# Mutating a nanobody against an antibiotic biosynthesis monooxygenase

The target was an antibiotic biosynthesis monooxygenase from Alphaproteobacteria, possibly one domain of a larger protein. The site comprised two helical segments, the loop joining them and the neighboring strands.

Target sequence: MEREGEMLVISGIFRIAPECRDRAFALARDMARASRAEDGCHAYSFYADIEDENVLRIFEEWVSDEALAAHFRTPHMKTFQTGMADLKILSRDVTKYEIAQASAL

Starting nanobody (VHH): QVQLVESGGGLVRTGGSLRLSCAASGSFDYIQEVKWYRQAPGLQREWIATIYGIFYIEYASSVEGRFTGSRENEETVYLYLNNLEPEDTAVYYCEVRLFDEDEPYWGQGTQVTVSS

This is the structural model for those sequences.
């Protein structure tokens, strides 16, 4: 069985006001757990920057644009975005990468 | 019930810039996505950008690099039009899809005219 298709990586940085960090972590944790159960999600995790605990990186892998589009329509996405909108998020930068080739090192 | 109002259109010279806005009002829970379209006289409506939630924006190749979308808050989305060309002359529309609703809402459109 071959599975061929464009693989997508999403990488983003969120800078969170310190007073909002615990709430942001809780929202991010729930979001990641729910997102990993989605069809076409190969990876979904938040990472706190070890040099600045108020900076989170999101890393995601999706099998296709269709899977990513479905991700934006999920109930957990709505919950996450609604919760994050109540917080003081100082900045965000999120980028989609279309992966031409990947190999193990 | 949701009402959408586009604004920010106008007349600019080639190379100019405009900021369009799409503002939603009324009773709604969550805007799932906002799409921008444009339609020049006598042509088919053209998709130009999709804003998914607060994270991600896709652009049509015809505008990539010149147009930038952003989401101000839950009710307002912007589309920044830079380096405008006469071919960008059109009525610009936003389409809003709410969470868990099949049918989108449309605004009335805002005219953008780019002169030589």
């Amino acid at each position: 069985m071959e599975r061929e298709g464009e693989m997508l990586v999403i990488s983003g940085i969120f800078r969170i006001a310190p007073e909002c960090r615990d709430r942001a972590f809780a929202l991010a944790r729930d979001m990641a757990r729910a997102s990993r159960a989605e069809d076409g999600c190969h990876a979904y995790s938040f990472y706190a920057d070890i040099e600045d605990e108020n900076v989170l990186r999101i890393f995601e892998e999706w099998v296709s644009d269709e899977a990513l589009a479905a991700h934006f329509r999920t109930p957990h996405m709505k919950t996450f975005q609604t919760g994050m909108a109540d917080l003081k998020i100082l900045s965000r930068d999120v980028t989609k990468y279309e992966i031409a080739q990947a190999s193990a090192l | 019930q949701v009402q959408l109002v586009e604004s920010g259109g106008g007349l600019v010279r080639t190379g100019g810039s405009l900021r369009l806005s799409c503002a939603a009002s009324g009773s709604f829970d969550y805007i799932q996505e906002v799409k921008w379209y444009r339609q020049a006289p006598g042509l088919q409506r053209e998709w130009i950008a999709t804003i998914y939630g607060i994270f991600y924006i896709e652009y049509a190749s015809s505008v990539e690099g010149r147009f930038t979308g952003s989401r101000e808050n839950e009710e307002t989305v912007y589309l920044y039009l830079n380096n405008l060309e006469p071919e960008d002359t059109a009525v610009y529309y936003c389409e809003v899809r709410l969470f868990d609703e099949d049918e989108p809402y449309w605004g009335q459109g805002t005219q953008v005219t780019v002169s030589s």

Residues are numbered sequentially along each chain, without an antibody numbering scheme. Every structure and outcome here was computed, and none was measured. Each step applied mutations to the incumbent, the best design so far.

Initially, the binder's CDR1 lay against target Arg73, Lys78 and Gln81, and its CDR3 met target Thr74, Pro75 and Lys78. CDR2 spanned the helices and strands, where binder Glu58 formed a salt bridge with target Lys96.

## CDR2 and the target helices

Step 1 combined Tyr52His and Ile54Leu in CDR2, and predicted affinity rose. His52 kept the tyrosine's contact with target Phe72 and added a backbone hydrogen bond to target Gln81. Leu54 engaged Gln81 as isoleucine had, while binder Tyr30 gained target Thr82. The smaller ring may have let the loop settle closer, though neither mutation was tested alone. This design became the incumbent.

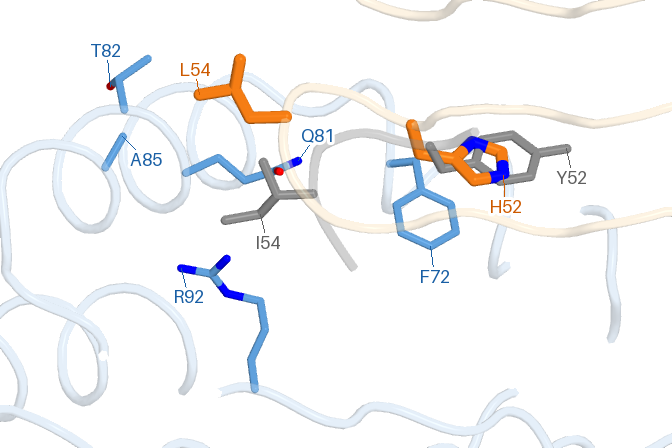
Tyr52His and Ile54Leu near target Phe72 and Gln81, with old side chains gray, new ones orange and target residues blue. Dashes in these pictures mark polar contacts in a single prediction; the text follows the consensus of the predictions, so the two can differ.

Step 2 changed an aromatic residue in each loop, with Tyr30Phe, Phe55Trp and Phe99Trp, and was inferior by the score. Phe30 exchanged target Thr82 for Gln81. Trp55 reached target Phe14 and Phe80 but lost Ala85 and a backbone hydrogen bond to Gln81. Trp99 traded target Pro75 for Arg73, which binder Gln32 no longer touched. The larger rings seemed to redistribute contacts without improving the fit.

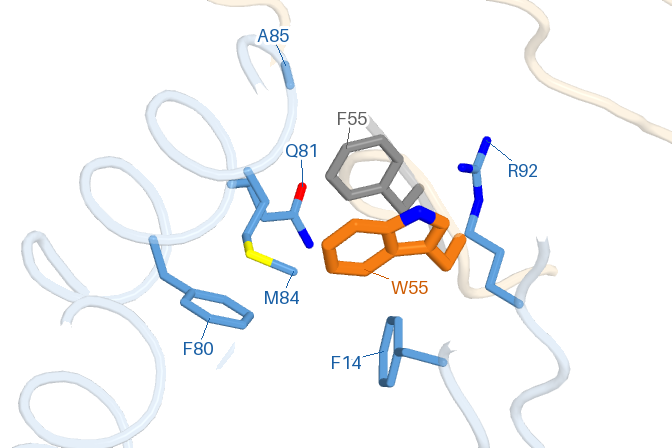
Phe55Trp among target Phe14, Phe80, Gln81 and Met84.

## The aromatic contacts and their charged neighbors

With Tyr30Phe, Tyr52Asp and Glu58Met considered against the starting sequence, step 3 amounted to Tyr30Phe, His52Asp and Glu58Met on the incumbent, and predicted affinity fell sharply. The variant could not be placed reliably on the target, so explanations rest on the old contacts. Aspartate put a charge where a ring had met target Phe72, and methionine could not keep the salt bridge to target Lys96.

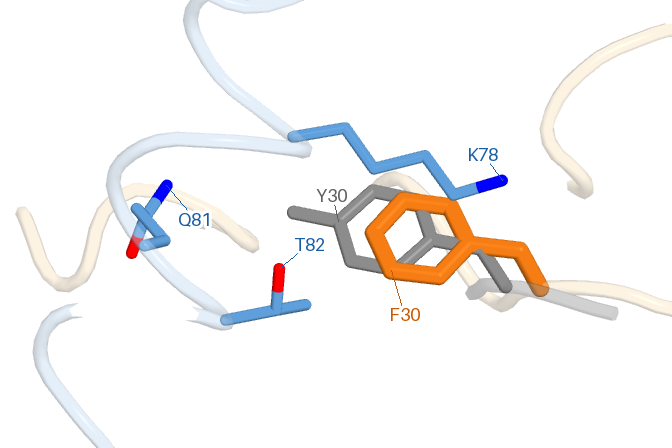
Tyr30Phe, overlaid on the earlier pose, near target Lys78, Gln81 and Thr82.

Phe55Leu, Tyr56Val and Phe99Tyr, in step 4, were predicted to diminish binding greatly. Phe55 had touched target Gln81, Met84, Ala85 and Arg92; Tyr56, target Phe72, Met77, Gln81 and Val94; and Phe99, the target loop around Thr74. No dependable pose emerged, perhaps because two smaller aliphatic side chains could not cover the same surface.

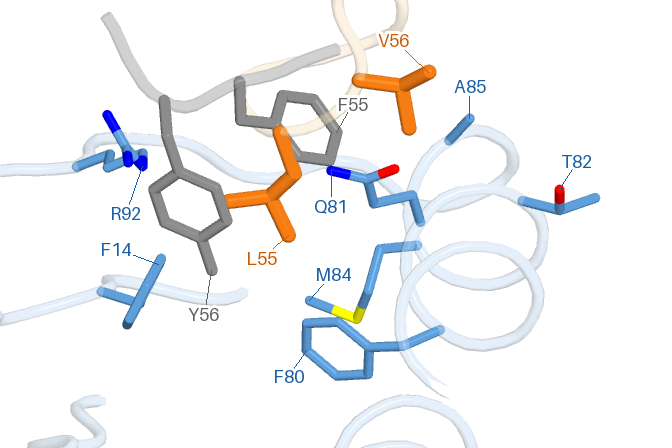
Phe55Leu and Tyr56Val near target Phe14, Phe80, Gln81 and Arg92.

Step 5 paired Tyr30Arg with Glu58Phe and was far inferior by the score, with an uncertain pose. Arginine brought a positive charge to a position beside target Lys78, while phenylalanine removed the acidic partner of target Lys96. Either could have spoiled the electrostatic match.

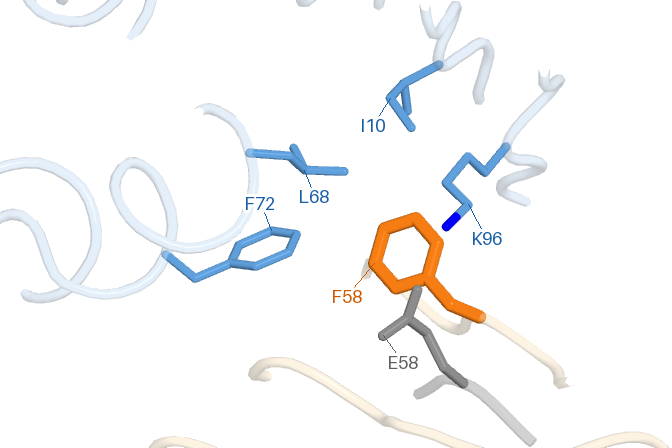
Glu58Phe with target Ile10, Leu68, Phe72 and Lys96.

After Asp29Trp and Phe55Asp in step 6, predicted affinity decreased steeply. The binding geometry was unresolved, but tryptophan could not replace the salt bridge from Asp29 to target Lys78, and aspartate probably suited nonpolar target Met84 and Ala85 poorly.

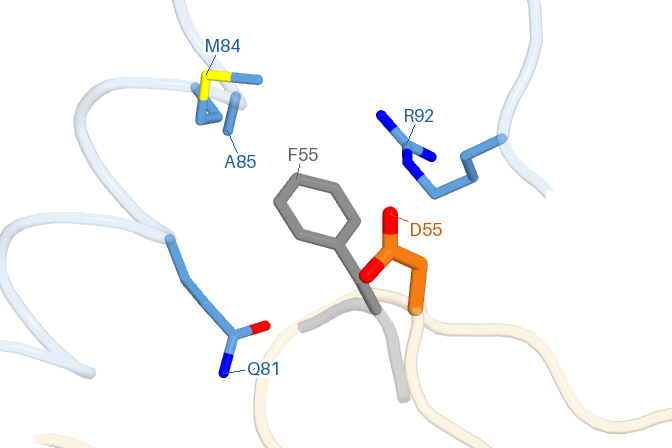
Phe55Asp, overlaid on the earlier pose, near target Met84, Ala85 and Arg92.

Step 7 introduced Leu54Arg and Phe55Trp, and predicted affinity fell a long way. Both original residues had rested against target Gln81. Extra bulk, or a positive charge near target Arg92, may have been responsible, but the model offered no trustworthy arrangement to check.

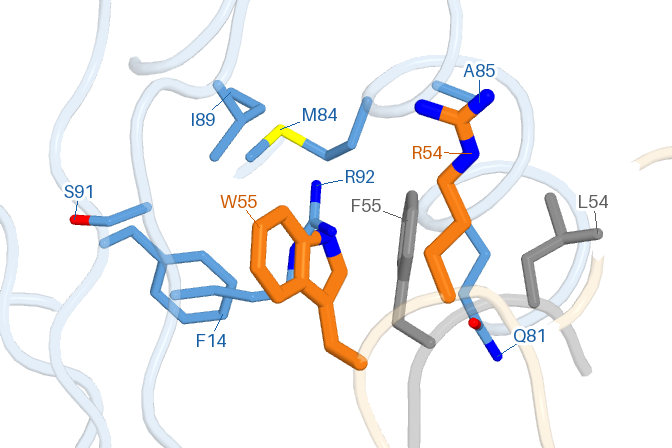
Leu54Arg and Phe55Trp, overlaid on the earlier pose, near target Gln81, Met84 and Arg92.

Gln32Asp in CDR1, with Arg97Glu and Pro104Ser in CDR3, made step 8 far inferior by the score and left the pose in doubt. Gln32 had touched target Arg73 and hydrogen-bonded to its backbone, something the shorter aspartate might not manage. The other two positions had no consistent target contacts to explain any effect.

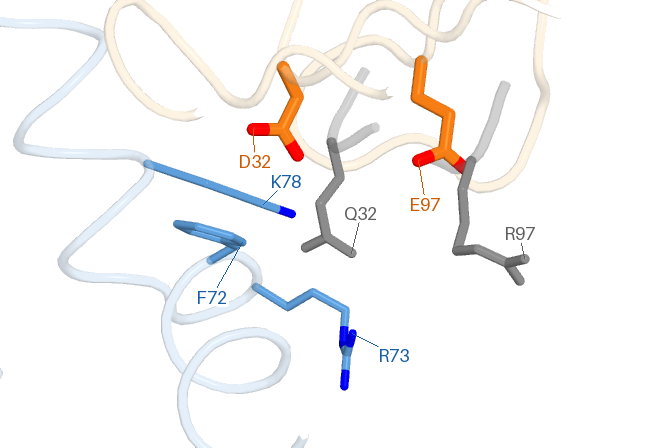
Gln32Asp and Arg97Glu with target Phe72, Arg73 and Lys78.

## The CDR2 tip and the surface around target Phe72

Step 9 tried Tyr56Leu with Phe99Trp, and predicted affinity decreased. Leu56 retained target Phe72 and Val94 but lost Met77 and Gln81, and binder Tyr30 lost target Thr82. Trp99 added target Arg73 to its contacts, which apparently did not compensate.

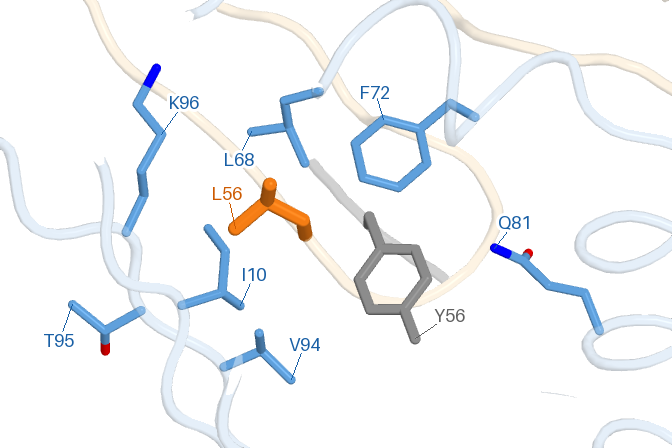
Tyr56Leu near target Phe72, Gln81 and Val94.

In step 10, Gly53Asp and Leu54Asn were predicted to diminish binding severely. Gly53 had only grazed target Gln81, while Leu54 had leaned on it and made a backbone hydrogen bond. Two polar side chains may have been costly to bury here, although no reliable complex was obtained.

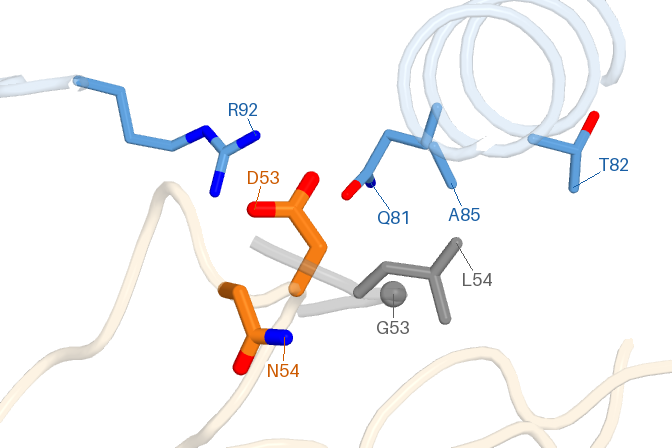
Gly53Asp and Leu54Asn, overlaid on the earlier pose, near target Gln81, Thr82 and Ala85.

Predicted affinity also fell sharply with Glu33Asp and Tyr56Val in step 11, whose placement was uncertain. Binder Glu33 had no stable target contact, so suspicion fell on replacing the ring between target Phe72, Met77 and Val94. All three variants that shrank Tyr56 had now lost, each alongside other mutations.

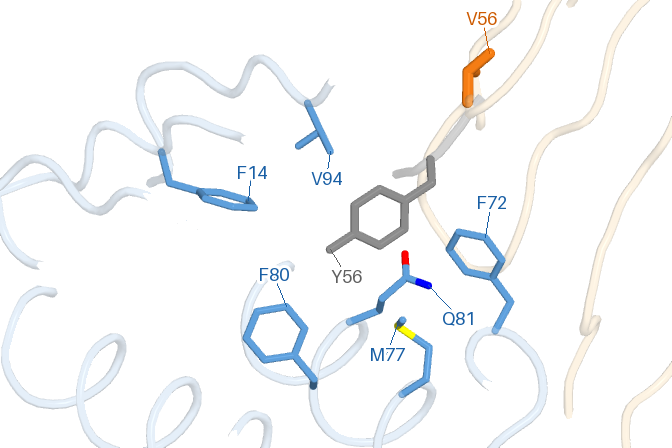
Tyr56Val, overlaid on the earlier pose, near target Phe72, Met77 and Val94.

Step 12 brought together Gly53Pro, Phe55Trp and Phe99Trp, and predicted affinity increased greatly. The pose shifted, and Pro53 sat against target Phe72 and Met77. Trp55 nestled among target Phe14, Phe46, Ile58, Phe80 and Val94 and hydrogen-bonded to target Glu60, a setting suited to a large nonpolar ring carrying an NH donor. Trp99 lay along target Arg73, Met77 and Lys78 and hydrogen-bonded to Gln81.

Elsewhere, binder Ile31 gained a backbone hydrogen bond to target Gln81 as Leu54 lost its own and reached target Met77. Binder Gln32 switched from target Arg73 to the Phe72 backbone, and Tyr30 left target Lys78. Both tryptophans had appeared in the losing step 2, so proline may have shaped the loop to accommodate them, though no variant isolated it. All three mutations were carried forward.

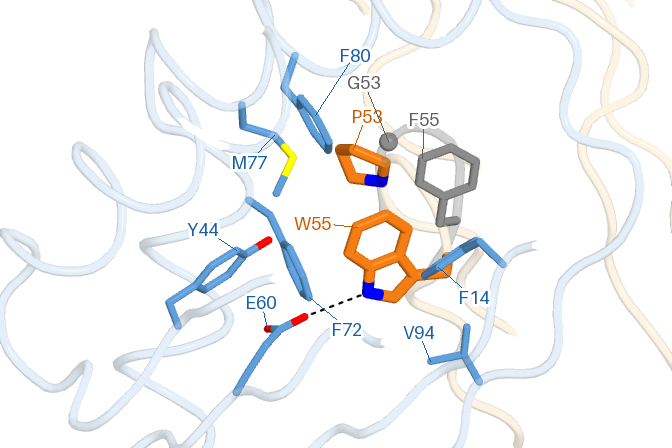
Gly53Pro and Phe55Trp, with the old binder overlaid on the new pose, near target Phe14, Glu60, Phe72 and Met77.

## CDR1, CDR2 and the face around target Met77

Tyr30Thr and Pro53Tyr, in step 13, were far inferior to the new incumbent by the score. Thr30 touched target Gln81 instead of Thr82 and Ala85. Tyr53 kept target Met77 and reached Phe80 and Gln81 but lost Phe72, while binder Leu54 lost target Met77. The bulky ring may have crowded a space that suited compact proline.

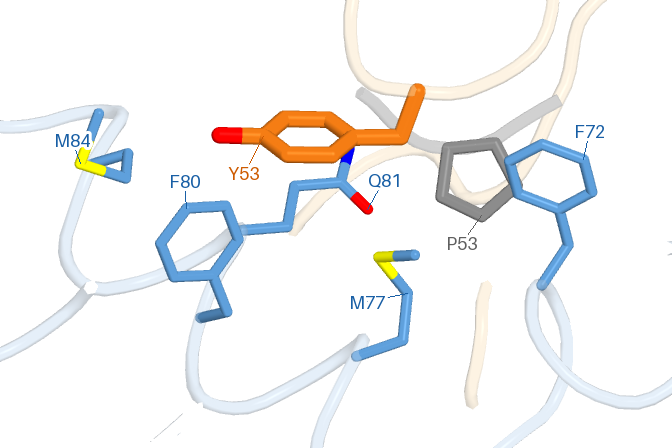
Pro53Tyr among target Phe72, Met77, Phe80 and Gln81.

Step 14 made Tyr30Phe and Leu54Met, which together were predicted to boost binding and were retained. Phe30 kept target Thr82 and Ala85, suggesting that the hydroxyl was dispensable. Met54 kept target Phe80, Gln81 and Met84 but lost Met77. Flexible methionine might have fitted more comfortably, but the contacts did not explain the gain.

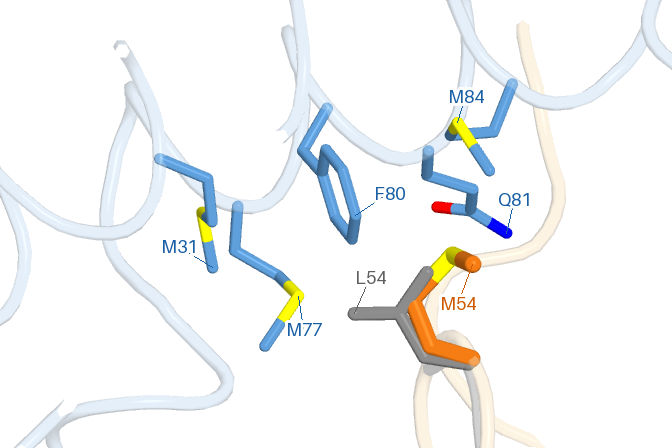
Leu54Met near target Met77, Phe80, Gln81 and Met84.

Step 15 restored earlier residues through Pro53Gly, Met54Leu and Trp99Phe, and predicted affinity fell steeply. The pose shifted and old contacts returned: Gly53 merely brushed target Gln81, Leu54 regained its backbone bond there, and Phe99 went back to target Thr74 and Pro75, without tryptophan's hydrogen bond. Binder Ile31 and Gln32 lost their bonds to target Gln81 and Phe72. Trp55 alone seemed unable to hold the newer arrangement.

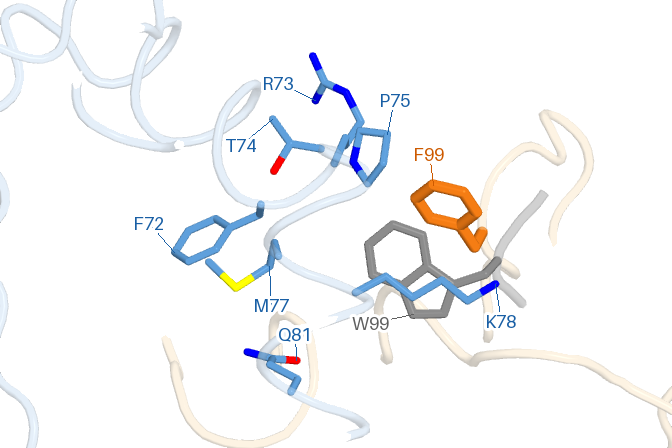
Trp99Phe near target Arg73, Thr74, Pro75, Lys78 and Gln81.

With Trp55Tyr and Tyr56Glu, step 16 was far inferior by the score and yielded no credible pose. In the incumbent, Tyr56 touched target Ile10, Glu60, Leu68, His71, Phe72 and Met77, with hydrogen bonds to Tyr44, Glu60 and His71. Glutamate would probably have buried a charge beside acidic Glu60, while Tyr55 offered its pocket a smaller ring.

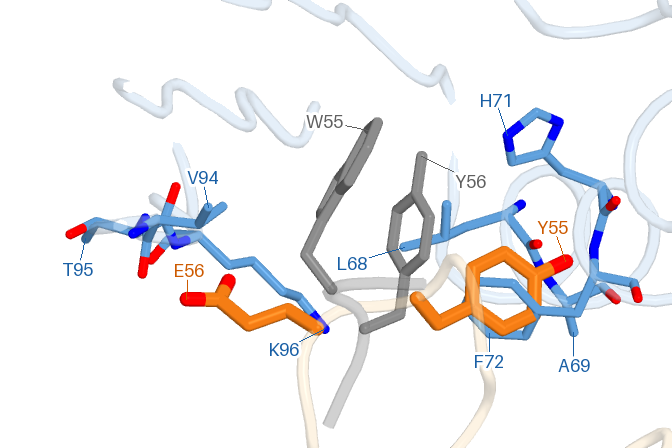
Trp55Tyr and Tyr56Glu, overlaid on the earlier pose, near target Leu68, His71, Phe72 and Val94.

## The interface as a whole

The best design came from step 14. It carried Tyr30Phe, Tyr52His, Gly53Pro, Ile54Met, Phe55Trp and Phe99Trp, was far superior to the start by the score, and had a confidently predicted interface.

Final nanobody: QVQLVESGGGLVRTGGSLRLSCAASGSFDFIQEVKWYRQAPGLQREWIATIHPMWYIEYASSVEGRFTGSRENEETVYLYLNNLEPEDTAVYYCEVRLWDEDEPYWGQGTQVTVSS

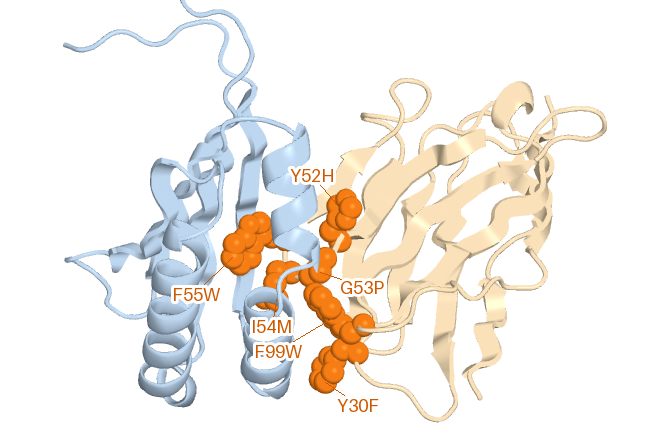
The final complex, with the target pale blue, the binder pale orange and side chains that differ from the start as orange spheres.

The predictions favored a binder anchored by adjacent CDR2 aromatics: Trp55 in the hydrophobic pocket and Tyr56 beside it, both hydrogen-bonded to target Glu60. They favored these in combination with His52 and compact Pro53 against target Phe72, nonpolar Met54 against target Phe80 and Met84, and Trp99 bonded to target Gln81. At the rim, the best design kept a ring at position 30, hydrogen bonds from Ile31 and Gln32, and salt bridges from Asp29 and Asp100 to target Lys78.

The predictions disfavored combinations that put charges at binder positions 52 to 56, shrank the rings at 55 or 56, or replaced Pro53 with glycine or tyrosine. Larger rings were not enough by themselves: the tryptophans were favored only in designs that also had Pro53.